The starting design was a 125-residue nanobody directed at an ArsR/SmtB family transcription factor from Oceanospirillales, possibly just one domain of that protein. Every structure here was predicted, and every effect on binding was computed from the modelled interface rather than measured.

Target: MTENQLQSDTPTFGTEAARLFRCLGDSTRLSLMLLIQEQGELCVCELTEALQLSQPKISRHLAQLRQCGLVEDRRQGQWVFYRLPDSLPGWMGRVLAATAAGQARMIEPAIQRLEVMQNRPERCC

Starting nanobody: QVQLVESGGGSVQAGGSLRLSCAASGSTSIIKTYGWFRQAPGKEREGVAALLVLTGATYYANSVKGRFTVSLDNAKNTVYLQMNSLKPEDTALYYCAASKDYGLRRFLKGNVNYWGQGTQVTVSA

Computed backbone of the complex, before any changes:
Amino acid sequence: MTENQLQSDTPTFGTEAARLFRCLGDSTRLSLMLLIQEQGELCVCELTEALQLSQPKISRHLAQLRQCGLVEDRRQGQWVFYRLPDSLPGWMGRVLAATAAGQARMIEPAIQRLEVMQNRPERCC
Amino acid sequence: QVQLVESGGGSVQAGGSLRLSCAASGSTSIIKTYGWFRQAPGKEREGVAALLVLTGATYYANSVKGRFTVSLDNAKNTVYLQMNSLKPEDTALYYCAASKDYGLRRFLKGNVNYWGQGTQVTVSA
């Protein structure tokens, strides 16, 4: 069998999955993902208001999520909106959906703050 | 243009089950959220269930949580509402709805772009 010639180091299954879970293994980044999934897309000012965290902290976490491929940005005028990428792997989408179902209370205060927030950017398309 | 056509409504005794179907046609690739609304006689139309196309995440009105399940067959562009343990207060005209926007909670509050014509569900005591 040709397999015997390749057995010195067998690649570990799930290396990409472990990387994605490490990216989600932070309460702020997980909250960002759940909020973006729930709301569709959000800018940094909205996320700062929702999570009551500083803009530099929110921006750092968004950069990490983008680097992991878990969010993408869309520019419209002066605003940058963050959303789930259309290329999101199906299994990761299911993980996020299950997390939202089981952990809905995690983001409920943030959603309430967004619902009363003034001066939210307009969305076209 | 997106067109939504409901089917599966009817009469059932309390405790029974029905499954509603909604066939979506036209430019369905622009749809991000599907779901269901209902309007009982003399009442305002209310959101029942919502589903994000991208992730499969769902959200339900409290009055139907645990009894109703929304699902999507992407291959058929068909949205379903499985209604179990039906009660007389579930009697209503049920509408399929679709939105070009993400945002499950906003959807249930009426952020909808396309409506079906409705299918009647009657639950007798």

Residues are numbered sequentially along each chain, not by an antibody scheme. The nanobody sat on the target through two loops. In CDR2, L52, T55 and A57 gathered around the target's Q37, while L54 lay against the loop carrying L84 and D86. In CDR3, Y102 rested on the target's G40, L104 hydrogen-bonded to E38, and R105 and K109 paired with glutamates. Each candidate was made from the best design so far, called the reference, and compared with it. Mutated residues always belong to the nanobody.

## Candidate 1: L54K/G56N

In CDR2, L54 packed against the target's L84 and D86, and G56 only grazed A97. Predicted affinity decreased with this pair of mutations. The model could not place the candidate confidently, so there were no new contacts to read. Lysine may have been a poor neighbor for L84, or asparagine may have strained the loop, but the two effects could not be separated.

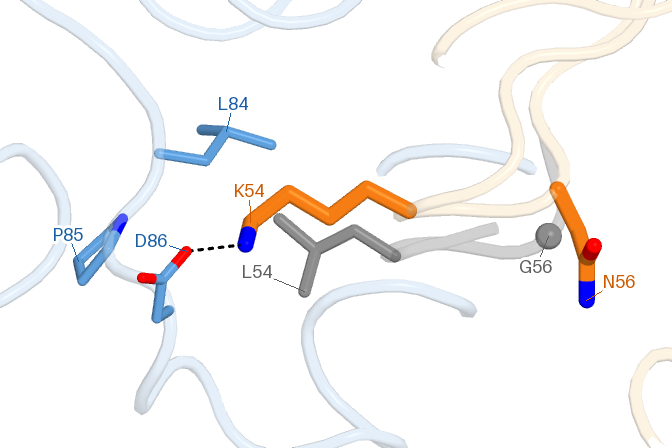
L54K/G56N near the target's L84, P85 and D86, with old side chains in gray, new ones in orange and target residues in blue. Dashes in these pictures mark polar contacts in a single prediction; the text goes by what most predictions agree on, which may be fewer bonds.

## Candidate 2: R105D

R105 in CDR3 formed salt bridges with the target's E38 and E108 and lay against I111. The mutation was predicted to be damaging, and no reliable binding position emerged. Aspartate reversed the charge beside two glutamates, probably turning attraction into repulsion.

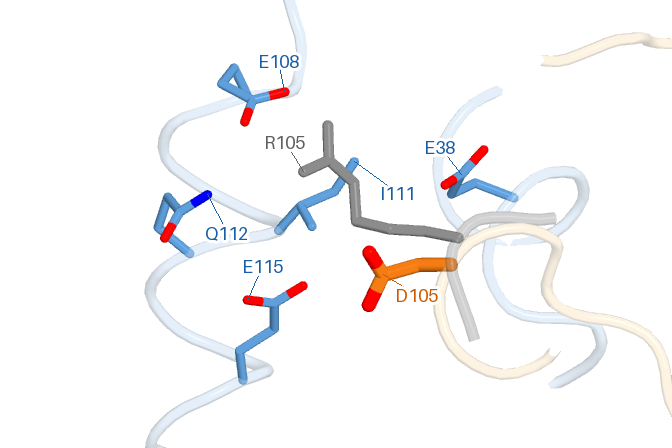
R105D, laid onto the earlier design's pose, with the target's E38, E108, I111 and E115.

## Candidate 3: A57W

The methyl group of A57, in CDR2, sat against the target's Q37 and A97. With tryptophan there, the nanobody was less likely to bind, by the model, and its placement became uncertain. A space that suited alanine probably had no room for an indole ring.

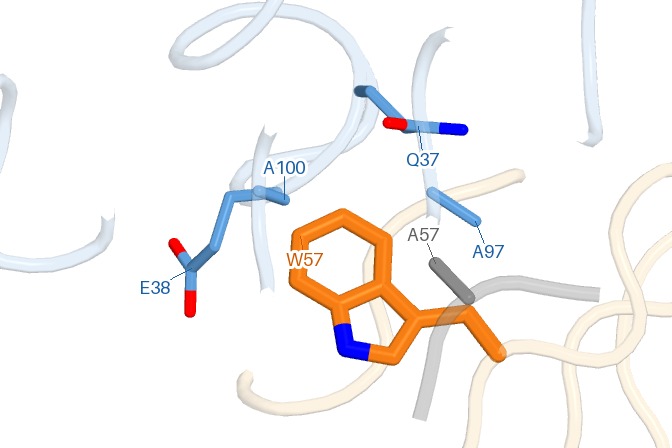
A57W beside the target's Q37, E38, A97 and A100.

## Candidate 4: Y102R/R105Y

Both mutations fell in CDR3, where Y102 rested on the target's G40 and R105 bridged E38 and E108. Predicted affinity increased greatly, and this candidate became the reference.

R102 made a salt bridge with the target's D86 and a hydrogen bond to the L84 backbone, despite approaching the positive R83. Y105 gave up the arginine's salt bridges and packed on E115. The nanobody's R106 gained a hydrogen bond to the Q39 backbone, close to the like-charged R120, while L52 loosened from Q37. The new bonds at 102 offered a plausible explanation, but this comparison alone could not credit either mutation.

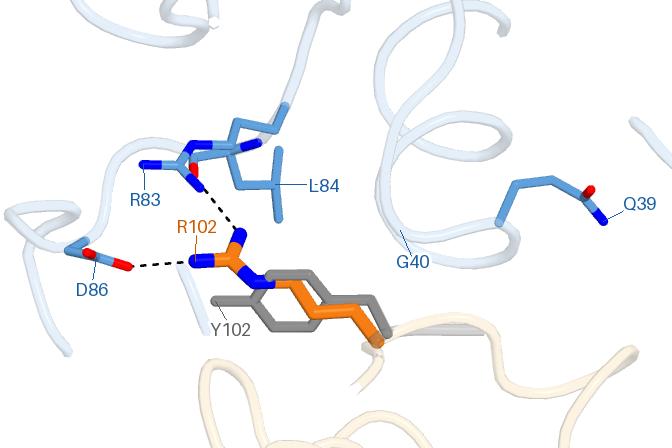
Y102R among the target's Q39, G40, R83, L84 and D86.

## Candidate 5: L54I

In the new reference, L54 packed against the target's L84. Exchanging it for its isomer was predicted to be severely damaging. I54 still touched L84, so the contacts did not explain the loss. Isoleucine branches closer to the backbone, which may have suited this loop poorly.

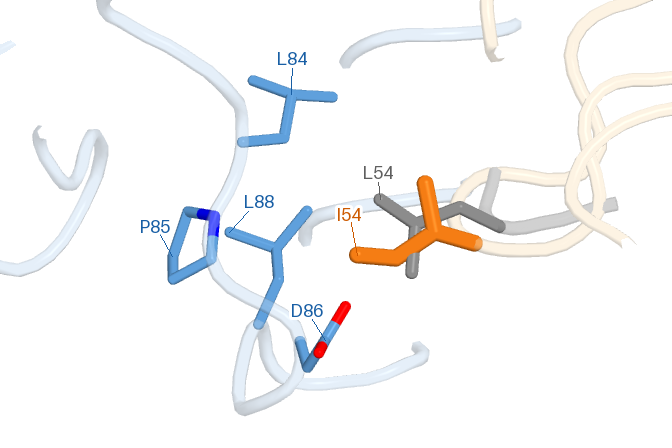
L54I facing the target's L84, P85, D86 and L88.

## Candidate 6: G103Q

G103 in CDR3 skimmed the target's E38, Q39 and G40. Glutamine here brought a steep decrease in predicted affinity. It only brushed E38, Q39 and R123, and the nanobody's R106 lost its hydrogen bond to the Q39 backbone. The long side chain seemed to disturb an existing bond without supplying a replacement.

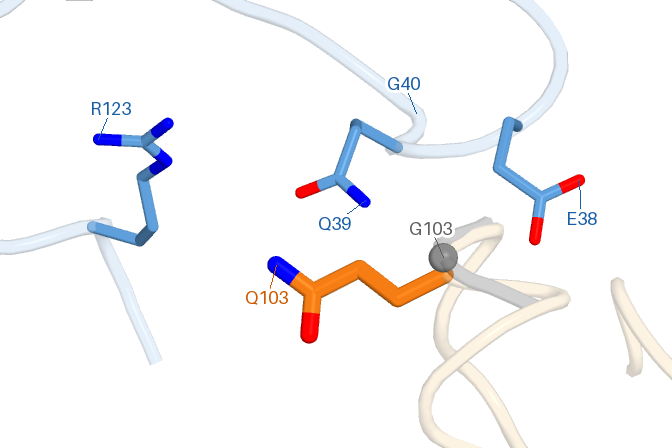
G103Q with the target's E38, Q39, G40 and R123.

## Candidate 7: L52M

L52 in CDR2 had only slight contact with the target's Q37. By the model, the methionine candidate was far less likely to bind. M52 packed on Q37, but the nanobody's T55 no longer did. The longer side chain may have displaced a more useful contact, a reminder that a new interaction can cost an old one.

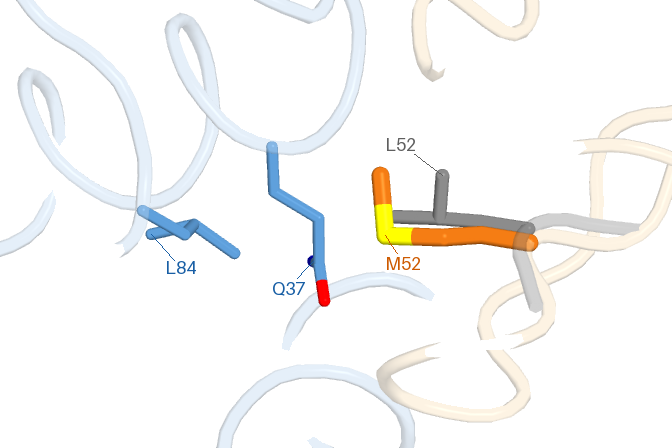
L52M near the target's Q37 and L84.

## Candidate 8: G56H

G56 in CDR2 lay just within reach of the target's A97. Histidine was predicted to be tolerated, and with no clear gain the reference was kept. H56 packed against the target's R94, suggesting that there was room for a ring here but little reward for adding one.

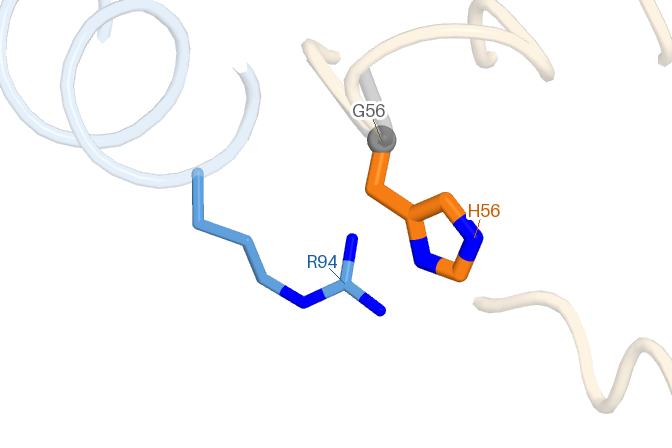
G56H next to the target's R94.

## Candidate 9: G103N

This mutation returned to the glycine that skimmed the target's E38, Q39 and G40. Predicted affinity stayed about the same, and the glycine was retained. N103 packed on Q39 and hydrogen-bonded to both its backbone and its side chain. The nanobody's R106 lost its own bond to Q39 but also left the positive R120 and R123. Unlike glutamine, the shorter amide appeared to repay what it disrupted.

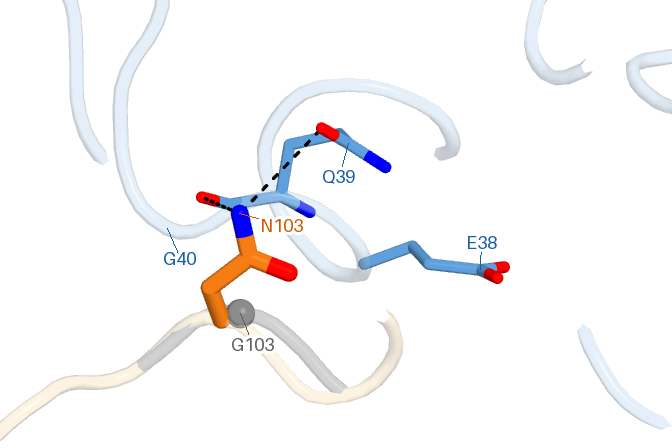
G103N alongside the target's E38, Q39 and G40.

## Candidate 10: L104N

L104 in CDR3 shared a backbone-to-backbone hydrogen bond with the target's E38. Asparagine caused a large drop in predicted affinity. N104 instead packed on Q39 and bonded to its backbone, while both the E38 bond and the link from the nanobody's R106 to Q39 disappeared. The polar side chain may have drawn the loop out of position, so even a backbone contact could depend on the side chain.

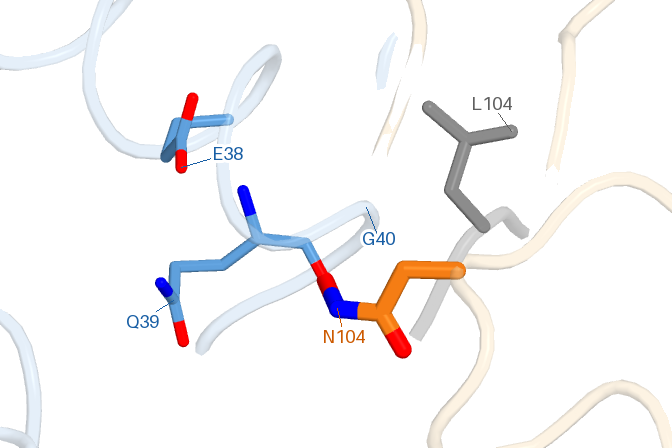
L104N with the target's E38, Q39 and G40, the old binder laid onto the new pose.

## Candidate 11: Y59M

Y59 in CDR2 leaned on the target's E38. The methionine candidate was about as likely to bind as the reference, by the model, and was not carried forward. M59 made the same contact, which suggested that neither the ring nor its hydroxyl was essential.

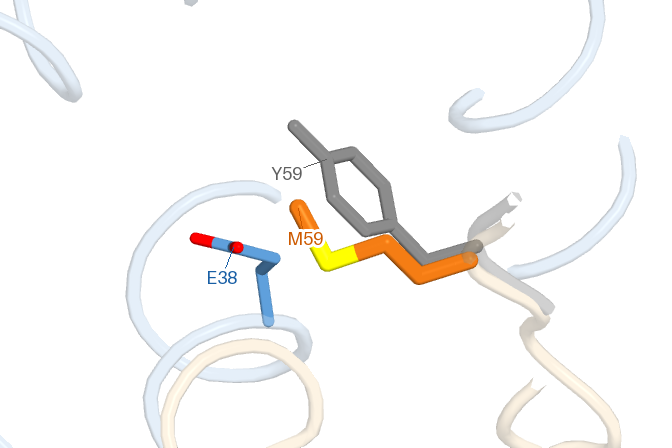
Y59M beside the target's E38.

## Candidate 12: A57S/G103A

A57 packed between the target's Q37 and A97, while G103 passed lightly over E38, Q39 and G40. Together, these small mutations were predicted to be highly damaging, and the model found no convincing arrangement of the complex. Position 103 had accepted asparagine but not glutamine, so size alone was no guide, and either mutation could have been responsible.

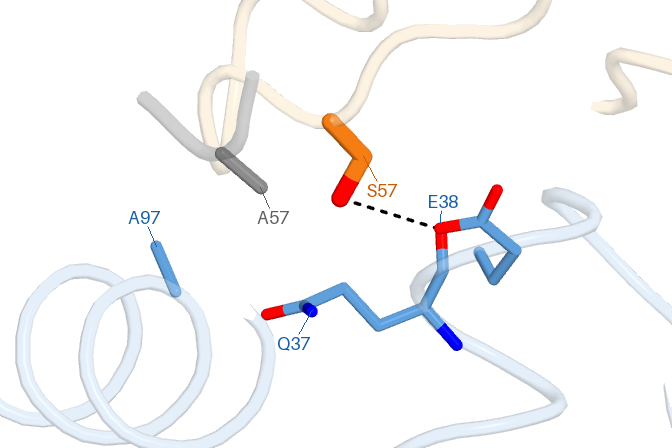
A57S near the target's Q37, E38 and A97.

## Candidate 13: R102Q

R102 paired with the target's D86 and bonded to the L84 backbone, close to R83. Predicted affinity decreased when glutamine took its place. Q102 kept the L84 bond and packed on G40, but could not form the salt bridge. The nanobody's K32 paired with D86 instead, and Y105 gained contacts with E38 and Q39. These evidently fell short, suggesting that the positive charge at 102 was worth its proximity to R83.

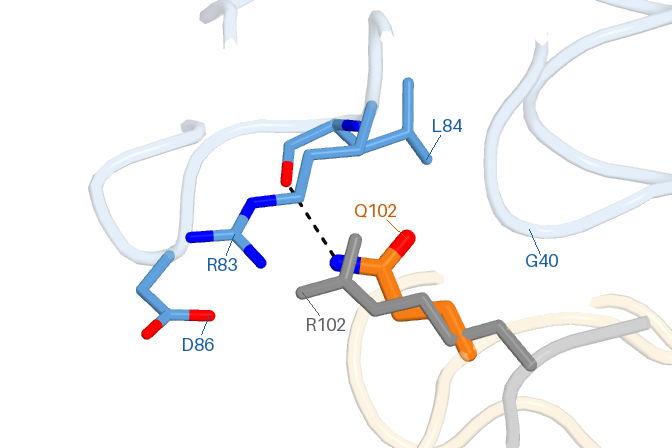
R102Q among the target's G40, R83, L84 and D86.

## Candidate 14: Y59A/L104F

Both original residues met the target's E38, Y59 by packing and L104 through its backbone. The pair was predicted to be tolerated, leaving the reference in place. A59 had no lasting contact, whereas F104 kept the backbone bond and also packed on E38. Elsewhere, the nanobody's L52 packed on Q37, R102 packed on R83, and Y105 bonded to the E38 backbone. Gains may have offset a loss, or both mutations may have mattered little.

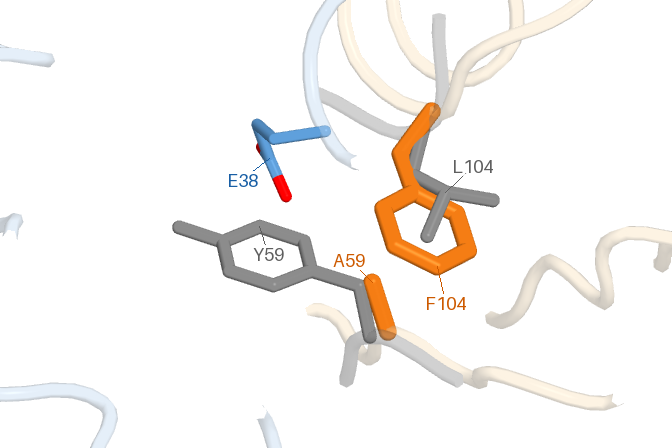
Y59A/L104F around the target's E38.

## Candidate 15: Y105R

Y105 lay against the target's E115, and this mutation restored the starting arginine. The result was far more likely to bind, by the model, and became the reference.

R105 regained its salt bridges with the target's E38 and E108, packed on E38 and I111, and hydrogen-bonded to E38 through its backbone. The nanobody's K109 again paired with E115. This acidic patch apparently suited a positive side chain much better than an aromatic one. Candidate 4 had therefore probably advanced in spite of R105Y.

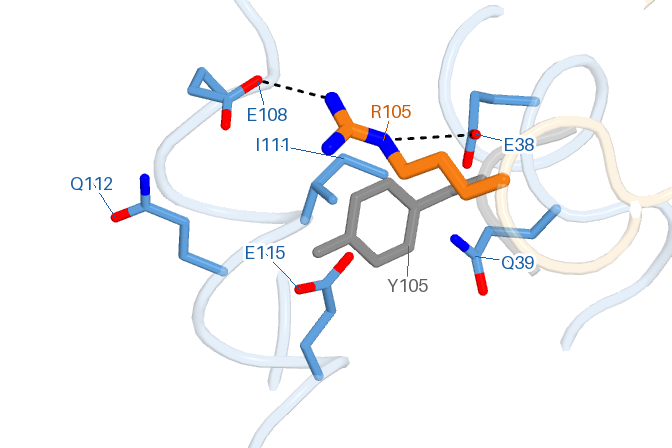
Y105R with the target's E38, E108, I111 and E115.

## Candidate 16: L54F/T55E

L54 packed on the target's L84 and D86, while T55 hydrogen-bonded to Q37 and packed on Q37 and G93. Predicted affinity fell sharply, and the complex could no longer be modelled with confidence. Phenylalanine added bulk and glutamate put a charge into a close contact, so either might have spoiled the fit.

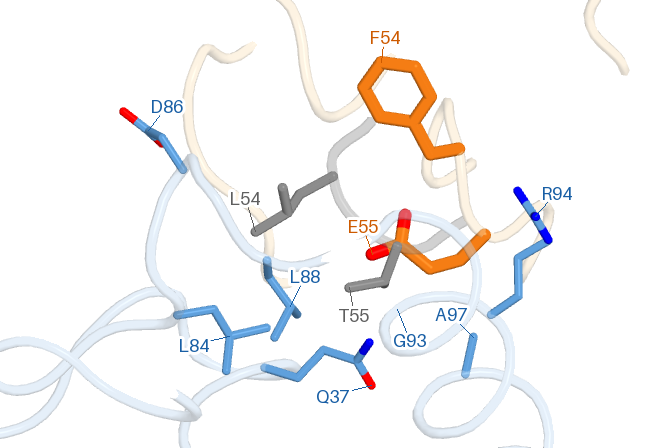
L54F/T55E with the target's Q37, L84, D86 and G93.

## Candidate 17: R102A/L104K

R102 touched the target's G40 and bonded to L84 and D86, while L104 held the backbone of E38. This combination was predicted to be very damaging and gave no dependable structure. Alanine could make neither of the arginine's side-chain bonds, and lysine put a charge where leucine had been. Their separate costs remained unknown.

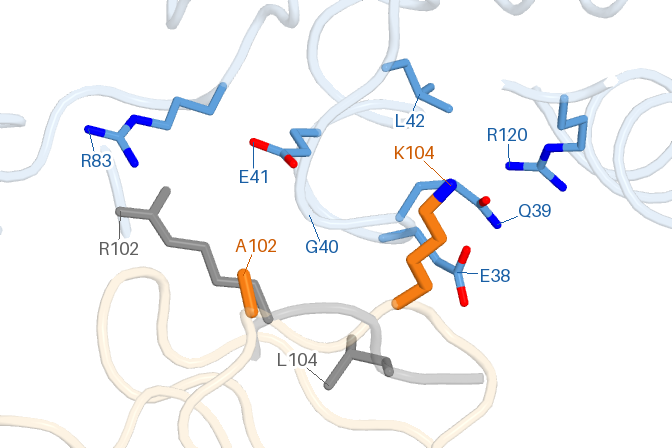
R102A/L104K, laid onto the earlier design's pose, with the target's E38, Q39, G40 and R83.

## Candidate 18: L52R

L52 still made only glancing contact with the target's Q37. Arginine left the nanobody much less likely to bind, by the model, with no well-defined position on the target. As with methionine, a longer side chain may have crowded the neighboring CDR2 contacts.

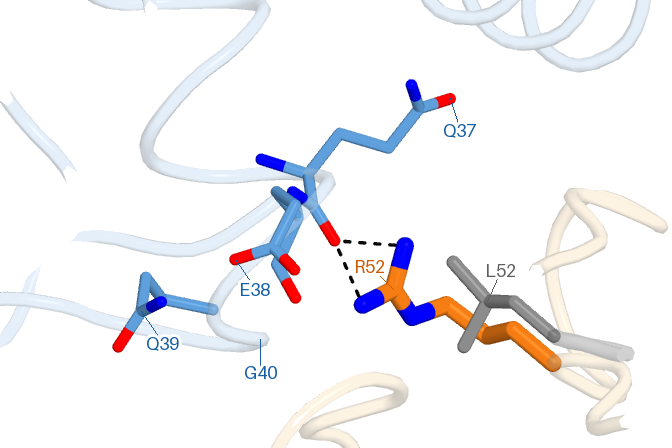
L52R near the target's Q37, E38, Q39 and G40.

## The final design and the target's preferences

The best design was candidate 15, with a confidently modelled interface and far higher predicted affinity than the start. Because position 105 had reverted, it differed only by Y102R, which isolated that mutation as strongly advantageous in the model.

Final nanobody: QVQLVESGGGSVQAGGSLRLSCAASGSTSIIKTYGWFRQAPGKEREGVAALLVLTGATYYANSVKGRFTVSLDNAKNTVYLQMNSLKPEDTALYYCAASKDRGLRRFLKGNVNYWGQGTQVTVSA

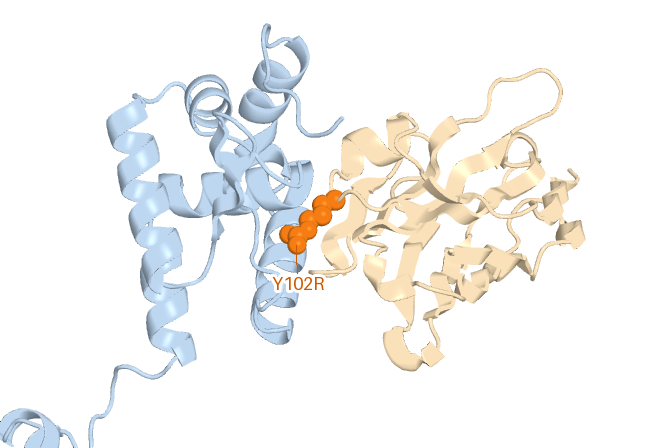
The whole final complex, with the target in pale blue, the nanobody in pale orange and the side chain that differs from the start as orange spheres.

The predictions favored two arginines in CDR3: R102 to reach the target's D86 and the L84 backbone, and R105 to bridge E38 and E108. The nanobody's K109 added a salt bridge to E115, and R106 bonded to the Q39 backbone, though neither was mutated. Position 104 appeared to need a hydrophobic residue that preserved the backbone bond to E38, and 103 accepted glycine or asparagine.

In CDR2, the predictions favored keeping the original close fit: leucine at 52 and 54, T55 bonded to the target's Q37, and a small A57 against Q37 and A97. Positions 56 and 59 allowed some variation without gain. The changes to avoid, by the model, were removing either arginine's charge, lengthening 52, putting isoleucine at 54 or a large ring at 57, and introducing glutamine at 103 or asparagine at 104.